# Designing a small binder for an archaeal NADH dehydrogenase

The target is NADH dehydrogenase from an unclassified Candidatus Bathyarchaeota, possibly just one domain of it.

Target sequence: MEHAESHRVVVDRVFEKYRDQNPIQSALIPVLQGVQAELGYIPEQALDRVSQLLGLPTSHVYGVATFYHQFRLVPRGQHMITVCRGTACHVKGSLEVNELIKNELGITEQSDTSRDGLFTLQQVRCVGACGLAPVIKVDDEFFGKMDPAKVRAILAKYRKGGGAR

Starting binder: DEKFRILVNWAKYLVDFLIKENSEYEVEEYADEFVDRNGKLFGLSKREVRRIKREMRRFIRRRYRELQ

All structures and outcomes here are computed predictions, untested by experiment.

## Along the binder's two helices

How does changing the binder's tyrosine 13 to serine alter recognition of the target? Predicted recognition worsens. Neither the starting design nor this first-helix variant settles into a reliable pose, so contacts cannot explain the difference.

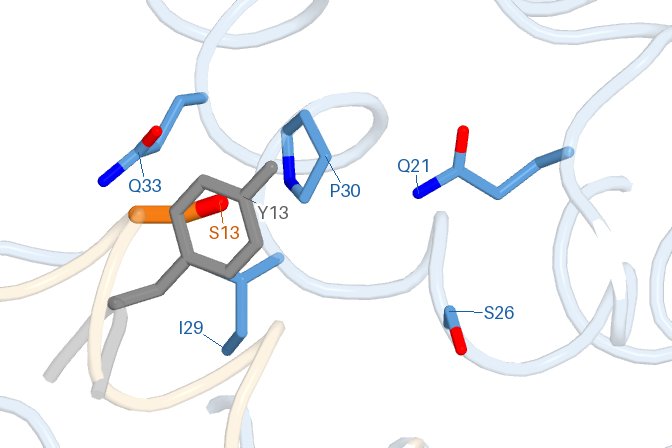
Tyrosine 13 to serine near the target's Gln21, Ile29 and Pro30, with the old side chain gray, the new one orange and target residues blue. Only one of the repeated predictions is pictured each time, with dashes for its possible hydrogen bonds; the discussion ignores those that don't recur across predictions.

Had leucine 41 been changed to methionine, would the binder hold on more firmly? Yes, more firmly, by prediction. A well-defined pose emerges, with Met41 in the second helix resting against the target's His60. Its longer, flexible side chain may reach that ring more easily. This design becomes the current lead.

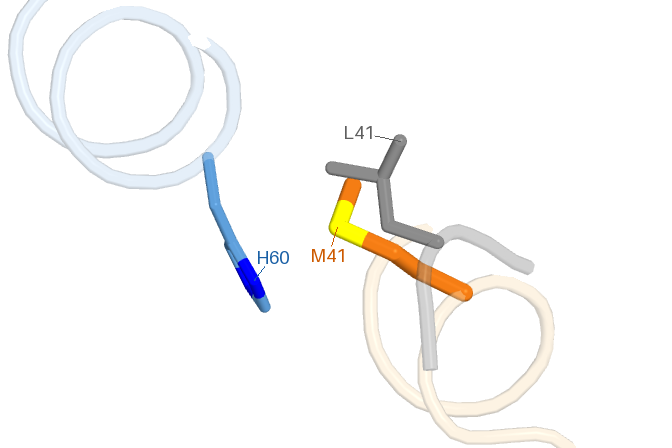
Leucine 41 to methionine beside the target's His60.

Is the asparagine 38 to aspartate variant a weaker or stronger partner? Much weaker, the prediction suggests. Asn38, in the second helix, grazes the target's Val64, and with aspartate the pose becomes uncertain. A charge is probably costly beside this nonpolar side chain.

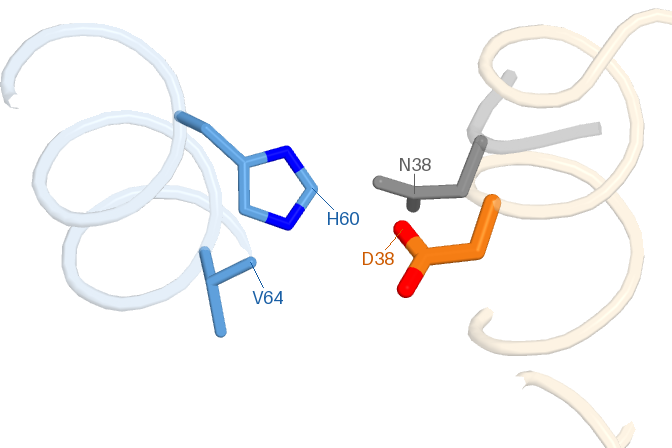
Asparagine 38 to aspartate near the target's His60 and Val64.

## Around the target's Phe67, Tyr68 and Pro23

Does changing tyrosine 30 to phenylalanine give a stronger partner than the current lead? No, a weaker one is predicted. Tyr30, in the binder's second helix, brushes the target's Phe67, and removing its hydroxyl leaves no dependable pose. So faint a contact does not explain the loss.

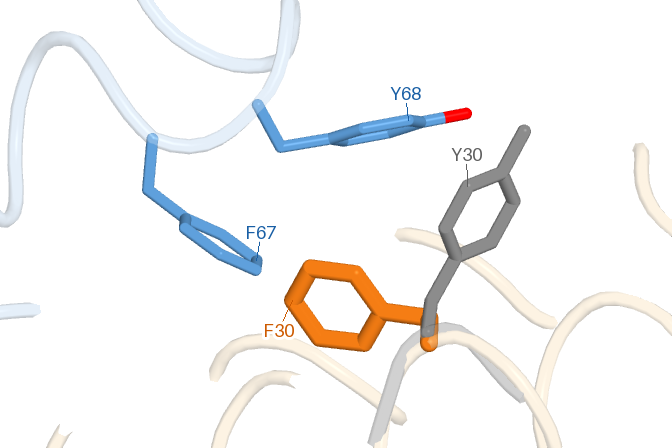
Tyrosine 30 to phenylalanine, overlaid on the earlier pose, by the target's Phe67 and Tyr68.

What does changing glutamate 2 to lysine do to recognition? It worsens in the prediction. Glu2 lies against the target's Pro23, and lysine leaves the binder's placement unclear. Negative charge near the start of a helix tends to stabilise it, so reversing the charge may unsettle the binder itself.

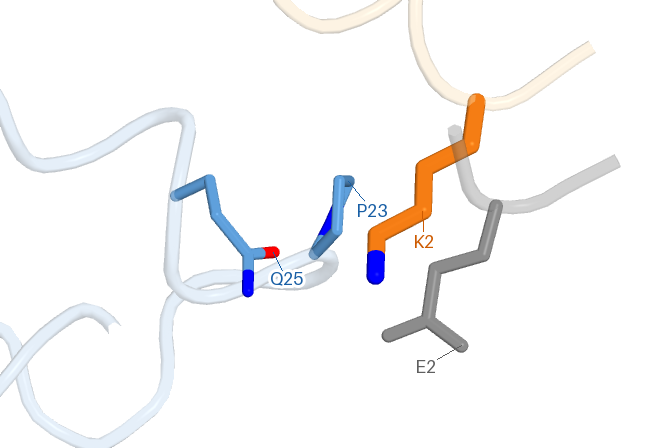
Glutamate 2 to lysine near the target's Pro23 and Gln25.

Would changing leucine 18 to valine tighten the binder's hold? No, the hold is expected to loosen. Leu18, in the first helix, packs against the target's Tyr68, while the variant has no clear pose. Valine is shorter and branches next to the backbone, which may suit both the contact and the helix less well.

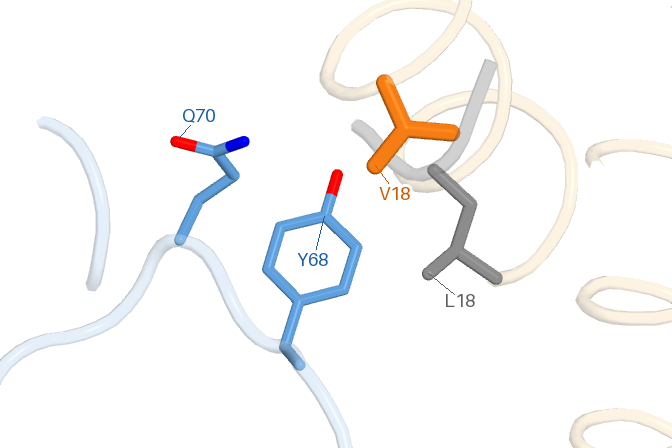
Leucine 18 to valine beside the target's Tyr68 and Gln70.

Is the arginine 37 to leucine variant weaker or stronger? Far weaker, as modelled. Arg37 leans from the second helix onto the target's Phe67, and leucine leaves no convincing pose. Arginine can lie along an aromatic ring while keeping its charge in water, an arrangement leucine probably cannot replace.

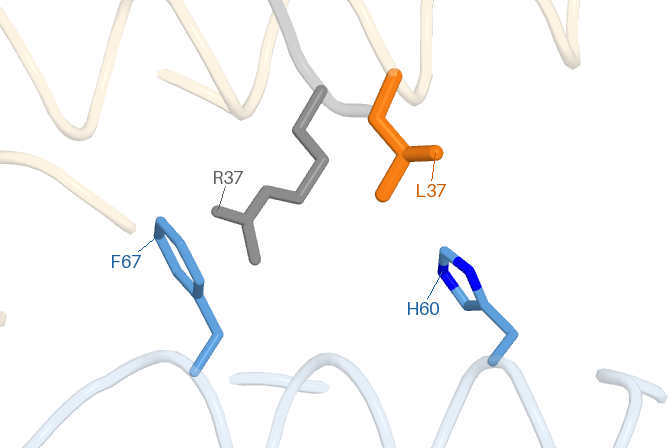
Arginine 37 to leucine near the target's His60 and Phe67.

Does changing glutamate 33 to glutamine improve on the current lead? No, it gives a weaker predicted partner. The binder's Glu33 also rests on the target's Phe67, and the pose becomes doubtful despite glutamine's similar shape. The negative charge may matter, perhaps by steadying Arg37 one turn along the same helix.

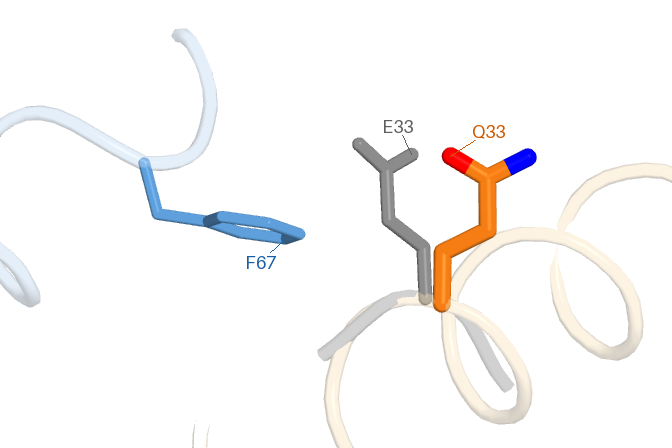
Glutamate 33 to glutamine, overlaid on the earlier pose, beside the target's Phe67.

## The binder's first helix

How does changing arginine 5 to histidine affect recognition? Predicted recognition is essentially unchanged. Arg5 only skims the target's Asn22, Pro23 and Ser26, and histidine makes no lasting contact. The binder's Phe17 also slips off the target's Tyr68, so these contacts seem dispensable here. The current lead keeps arginine.

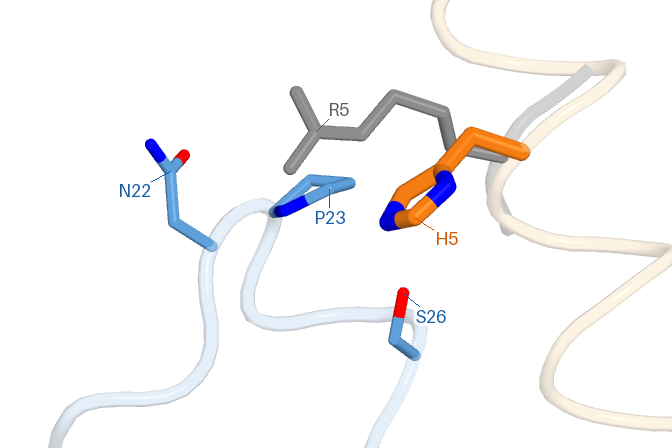
Arginine 5 to histidine near the target's Asn22, Pro23 and Ser26.

Had glutamate 21 been changed to tyrosine, would the grip be firmer? No, it is predicted to be much less firm. Glu21 lightly touches the target's Arg125, and tyrosine leaves no trustworthy pose. A bulky, neutral ring may fit poorly where an acid complements nearby positive charge.

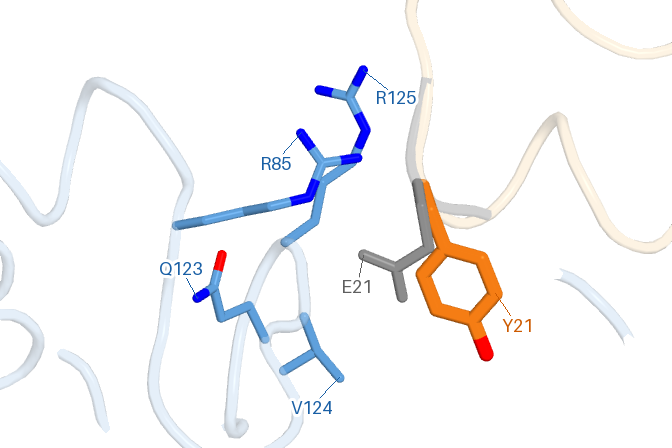
Glutamate 21 to tyrosine, overlaid on the earlier pose, near the target's Arg85 and Arg125.

Does changing tryptophan 10 to tyrosine make a weaker or stronger partner? A far weaker one, by prediction. Trp10 donates a hydrogen bond to the backbone of the target's Gln25 and nestles among Ser26, Leu28, Ile29, Leu56 and Val64. With tyrosine the pose is unresolved, presumably because the smaller ring cannot both fill this site and place that bond.

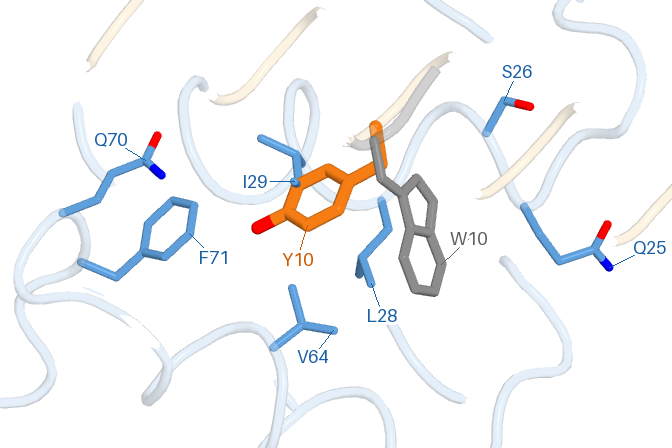
Tryptophan 10 to tyrosine, overlaid on the earlier pose, among the target's Gln25, Leu28, Ile29 and Val64.

Would changing glutamate 21 to aspartate give a stronger partner? No, the predicted partner is about equivalent. Asp21 keeps a light touch on the target's Arg125 and adds one on Arg85, while the binder's Phe17 loses the target's Tyr68. Alongside the tyrosine trial, this suggests that either acid suits the position. Glutamate stays.

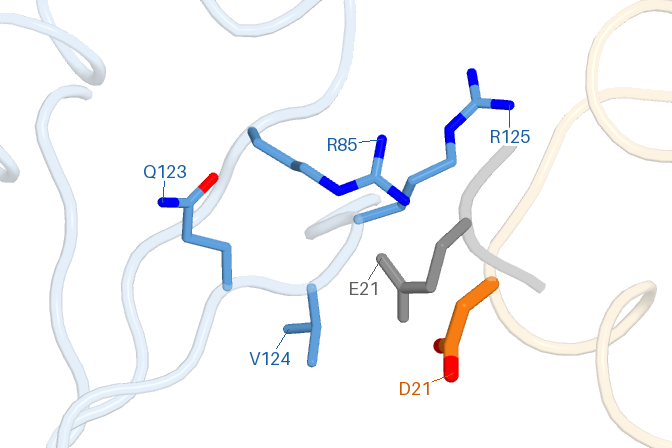
Glutamate 21 to aspartate near the target's Arg85 and Arg125.

How does recognition respond to changing glutamate 2 to arginine? It worsens sharply in the prediction. Glu2 sat against the target's Pro23, but the variant has no settled pose. Both positive replacements fare worse, pointing to charge as a likely cause.

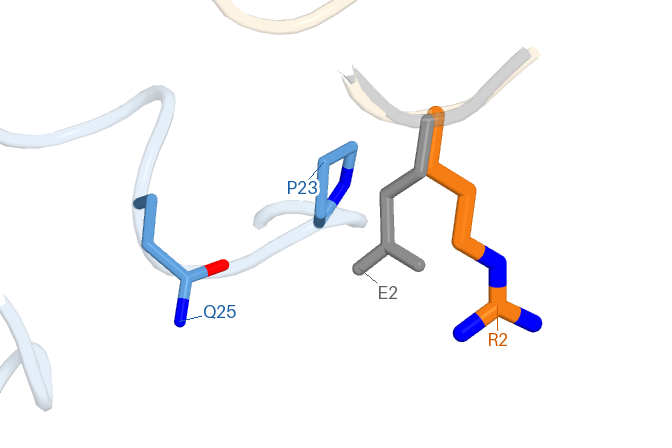
Glutamate 2 to arginine, overlaid on the earlier pose, near the target's Pro23 and Gln25.

Would the binder hold more firmly after changing tyrosine 13 to leucine? No, far less firmly, as computed. In the current lead, Tyr13 hydrogen-bonds to the target's Gln21 and covers Ile29 and Pro30, whereas leucine yields no reliable pose. Serine offered a hydroxyl and leucine offers nonpolar bulk, but the site seems to need both together.

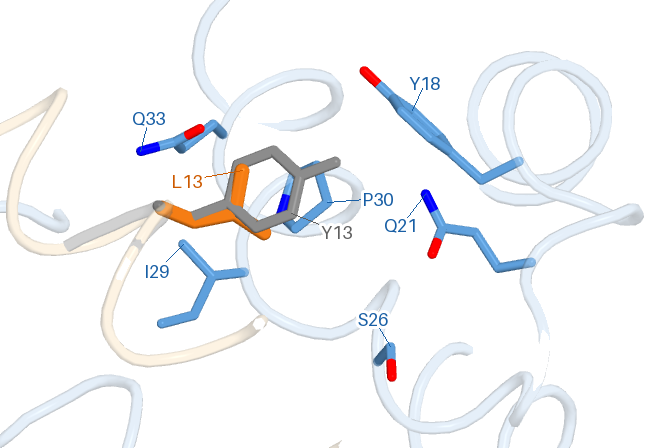
Tyrosine 13 to leucine, overlaid on the earlier pose, by the target's Gln21, Ile29 and Pro30.

Is the phenylalanine 17 to methionine variant a weaker or stronger partner? Stronger, the prediction indicates. Phe17 lay against the target's Tyr68 and Gln70, while Met17 keeps Gln70 and trades Tyr68 for Gln33 and Phe71. The binder's Leu14 also gains contact with the target's Phe67, so the flexible chain may let the helix seat more closely. This becomes the current lead, with Met41 retained.

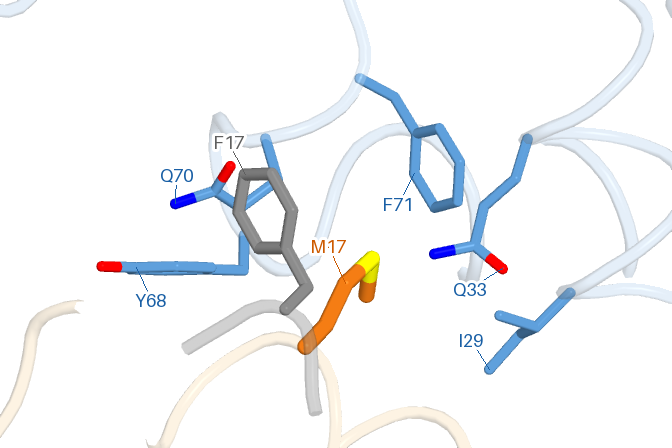
Phenylalanine 17 to methionine among the target's Gln33, Tyr68, Gln70 and Phe71.

Does changing leucine 18 to isoleucine improve on this current lead? No, a weaker partner is expected. Leu18 rests on the target's Tyr68, and isoleucine leaves the pose in doubt. It matches leucine's size but shares valine's branching near the backbone, so shape is the likely problem.

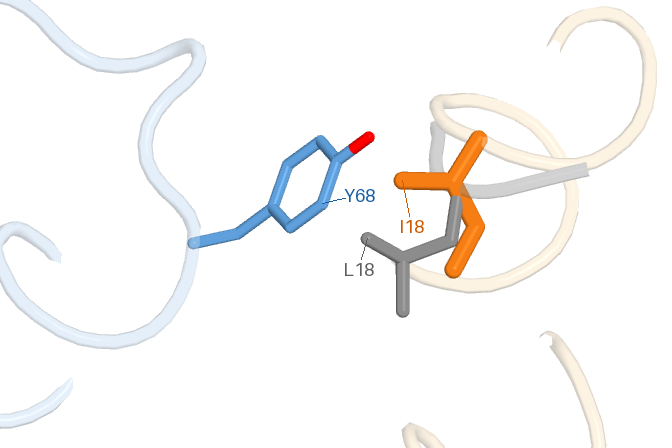
Leucine 18 to isoleucine beside the target's Tyr68.

## The binder's second helix

How does changing glutamate 33 to arginine alter recognition? Predicted recognition falls steeply. Glu33 packed against the target's Phe67, and the variant finds no definite pose. Removing the charge hurt and reversing it hurts badly, perhaps through repulsion from the binder's own Arg37.

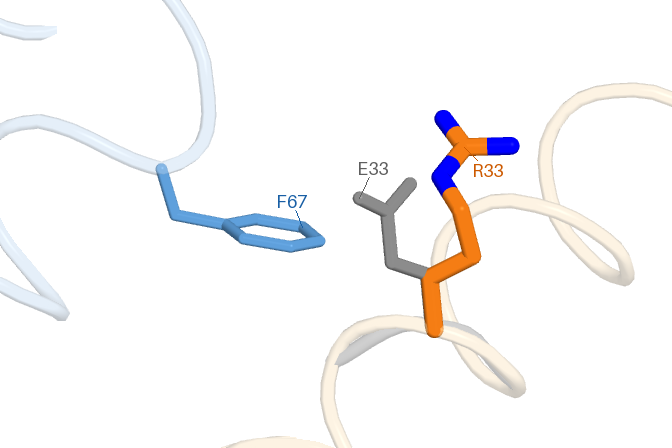
Glutamate 33 to arginine, overlaid on the earlier pose, beside the target's Phe67.

Had asparagine 38 been changed to phenylalanine, would the hold be firmer? Yes, much firmer, according to the prediction. Where Asn38 only grazed the target's Val64, Phe38 packs onto both Gly63 and Val64, and the binder's Tyr30 now presses on the target's Phe67. Glycine, lacking a side chain, probably leaves room for the ring on a nonpolar patch that also explains aspartate's poor showing. The change is kept.

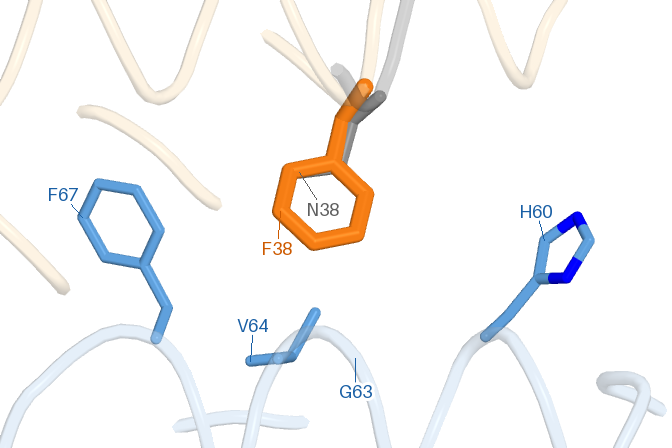
Asparagine 38 to phenylalanine near the target's His60, Gly63, Val64 and Phe67.

## What this target wants from a binder

The best design carries leucine 41 to methionine, phenylalanine 17 to methionine and asparagine 38 to phenylalanine. It has a confidently modelled interface and is predicted to be a far better partner than the starting binder.

Final binder: DEKFRILVNWAKYLVDMLIKENSEYEVEEYADEFVDRFGKMFGLSKREVRRIKREMRRFIRRRYRELQ

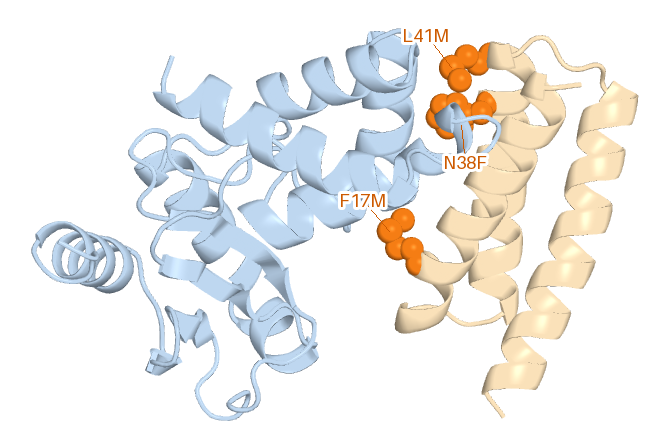
The final complex, with the target pale blue, the binder pale orange and the side chains that differ from the start as orange spheres.

On the binder's first helix, the predictions favor Trp10 and Tyr13, whose rings combine packing with hydrogen bonds to the target's Gln25 backbone and Gln21, respectively. They also favor flexible Met17, which finishes against the target's Gln33, Tyr68 and Phe71, and Leu18 against Tyr68. Position 21 accepts either acid, and in the final model Glu21 hydrogen-bonds to the target's Tyr68 and Gln70.

On the second helix, they favor aromatic Phe38 over the target's Gly63 and Val64, and Met41 against its His60. The binder's Tyr30, Glu33 and Arg37 gather around the target's Phe67, as do the untested Leu14 and Phe34.

The predictions argue against smaller side chains at binder positions 10 and 13, branching near the backbone at 18, positive charge at 2, tyrosine at 21 and aspartate at 38. They also discourage removing the hydroxyl at 30 or the charges at 33 and 37.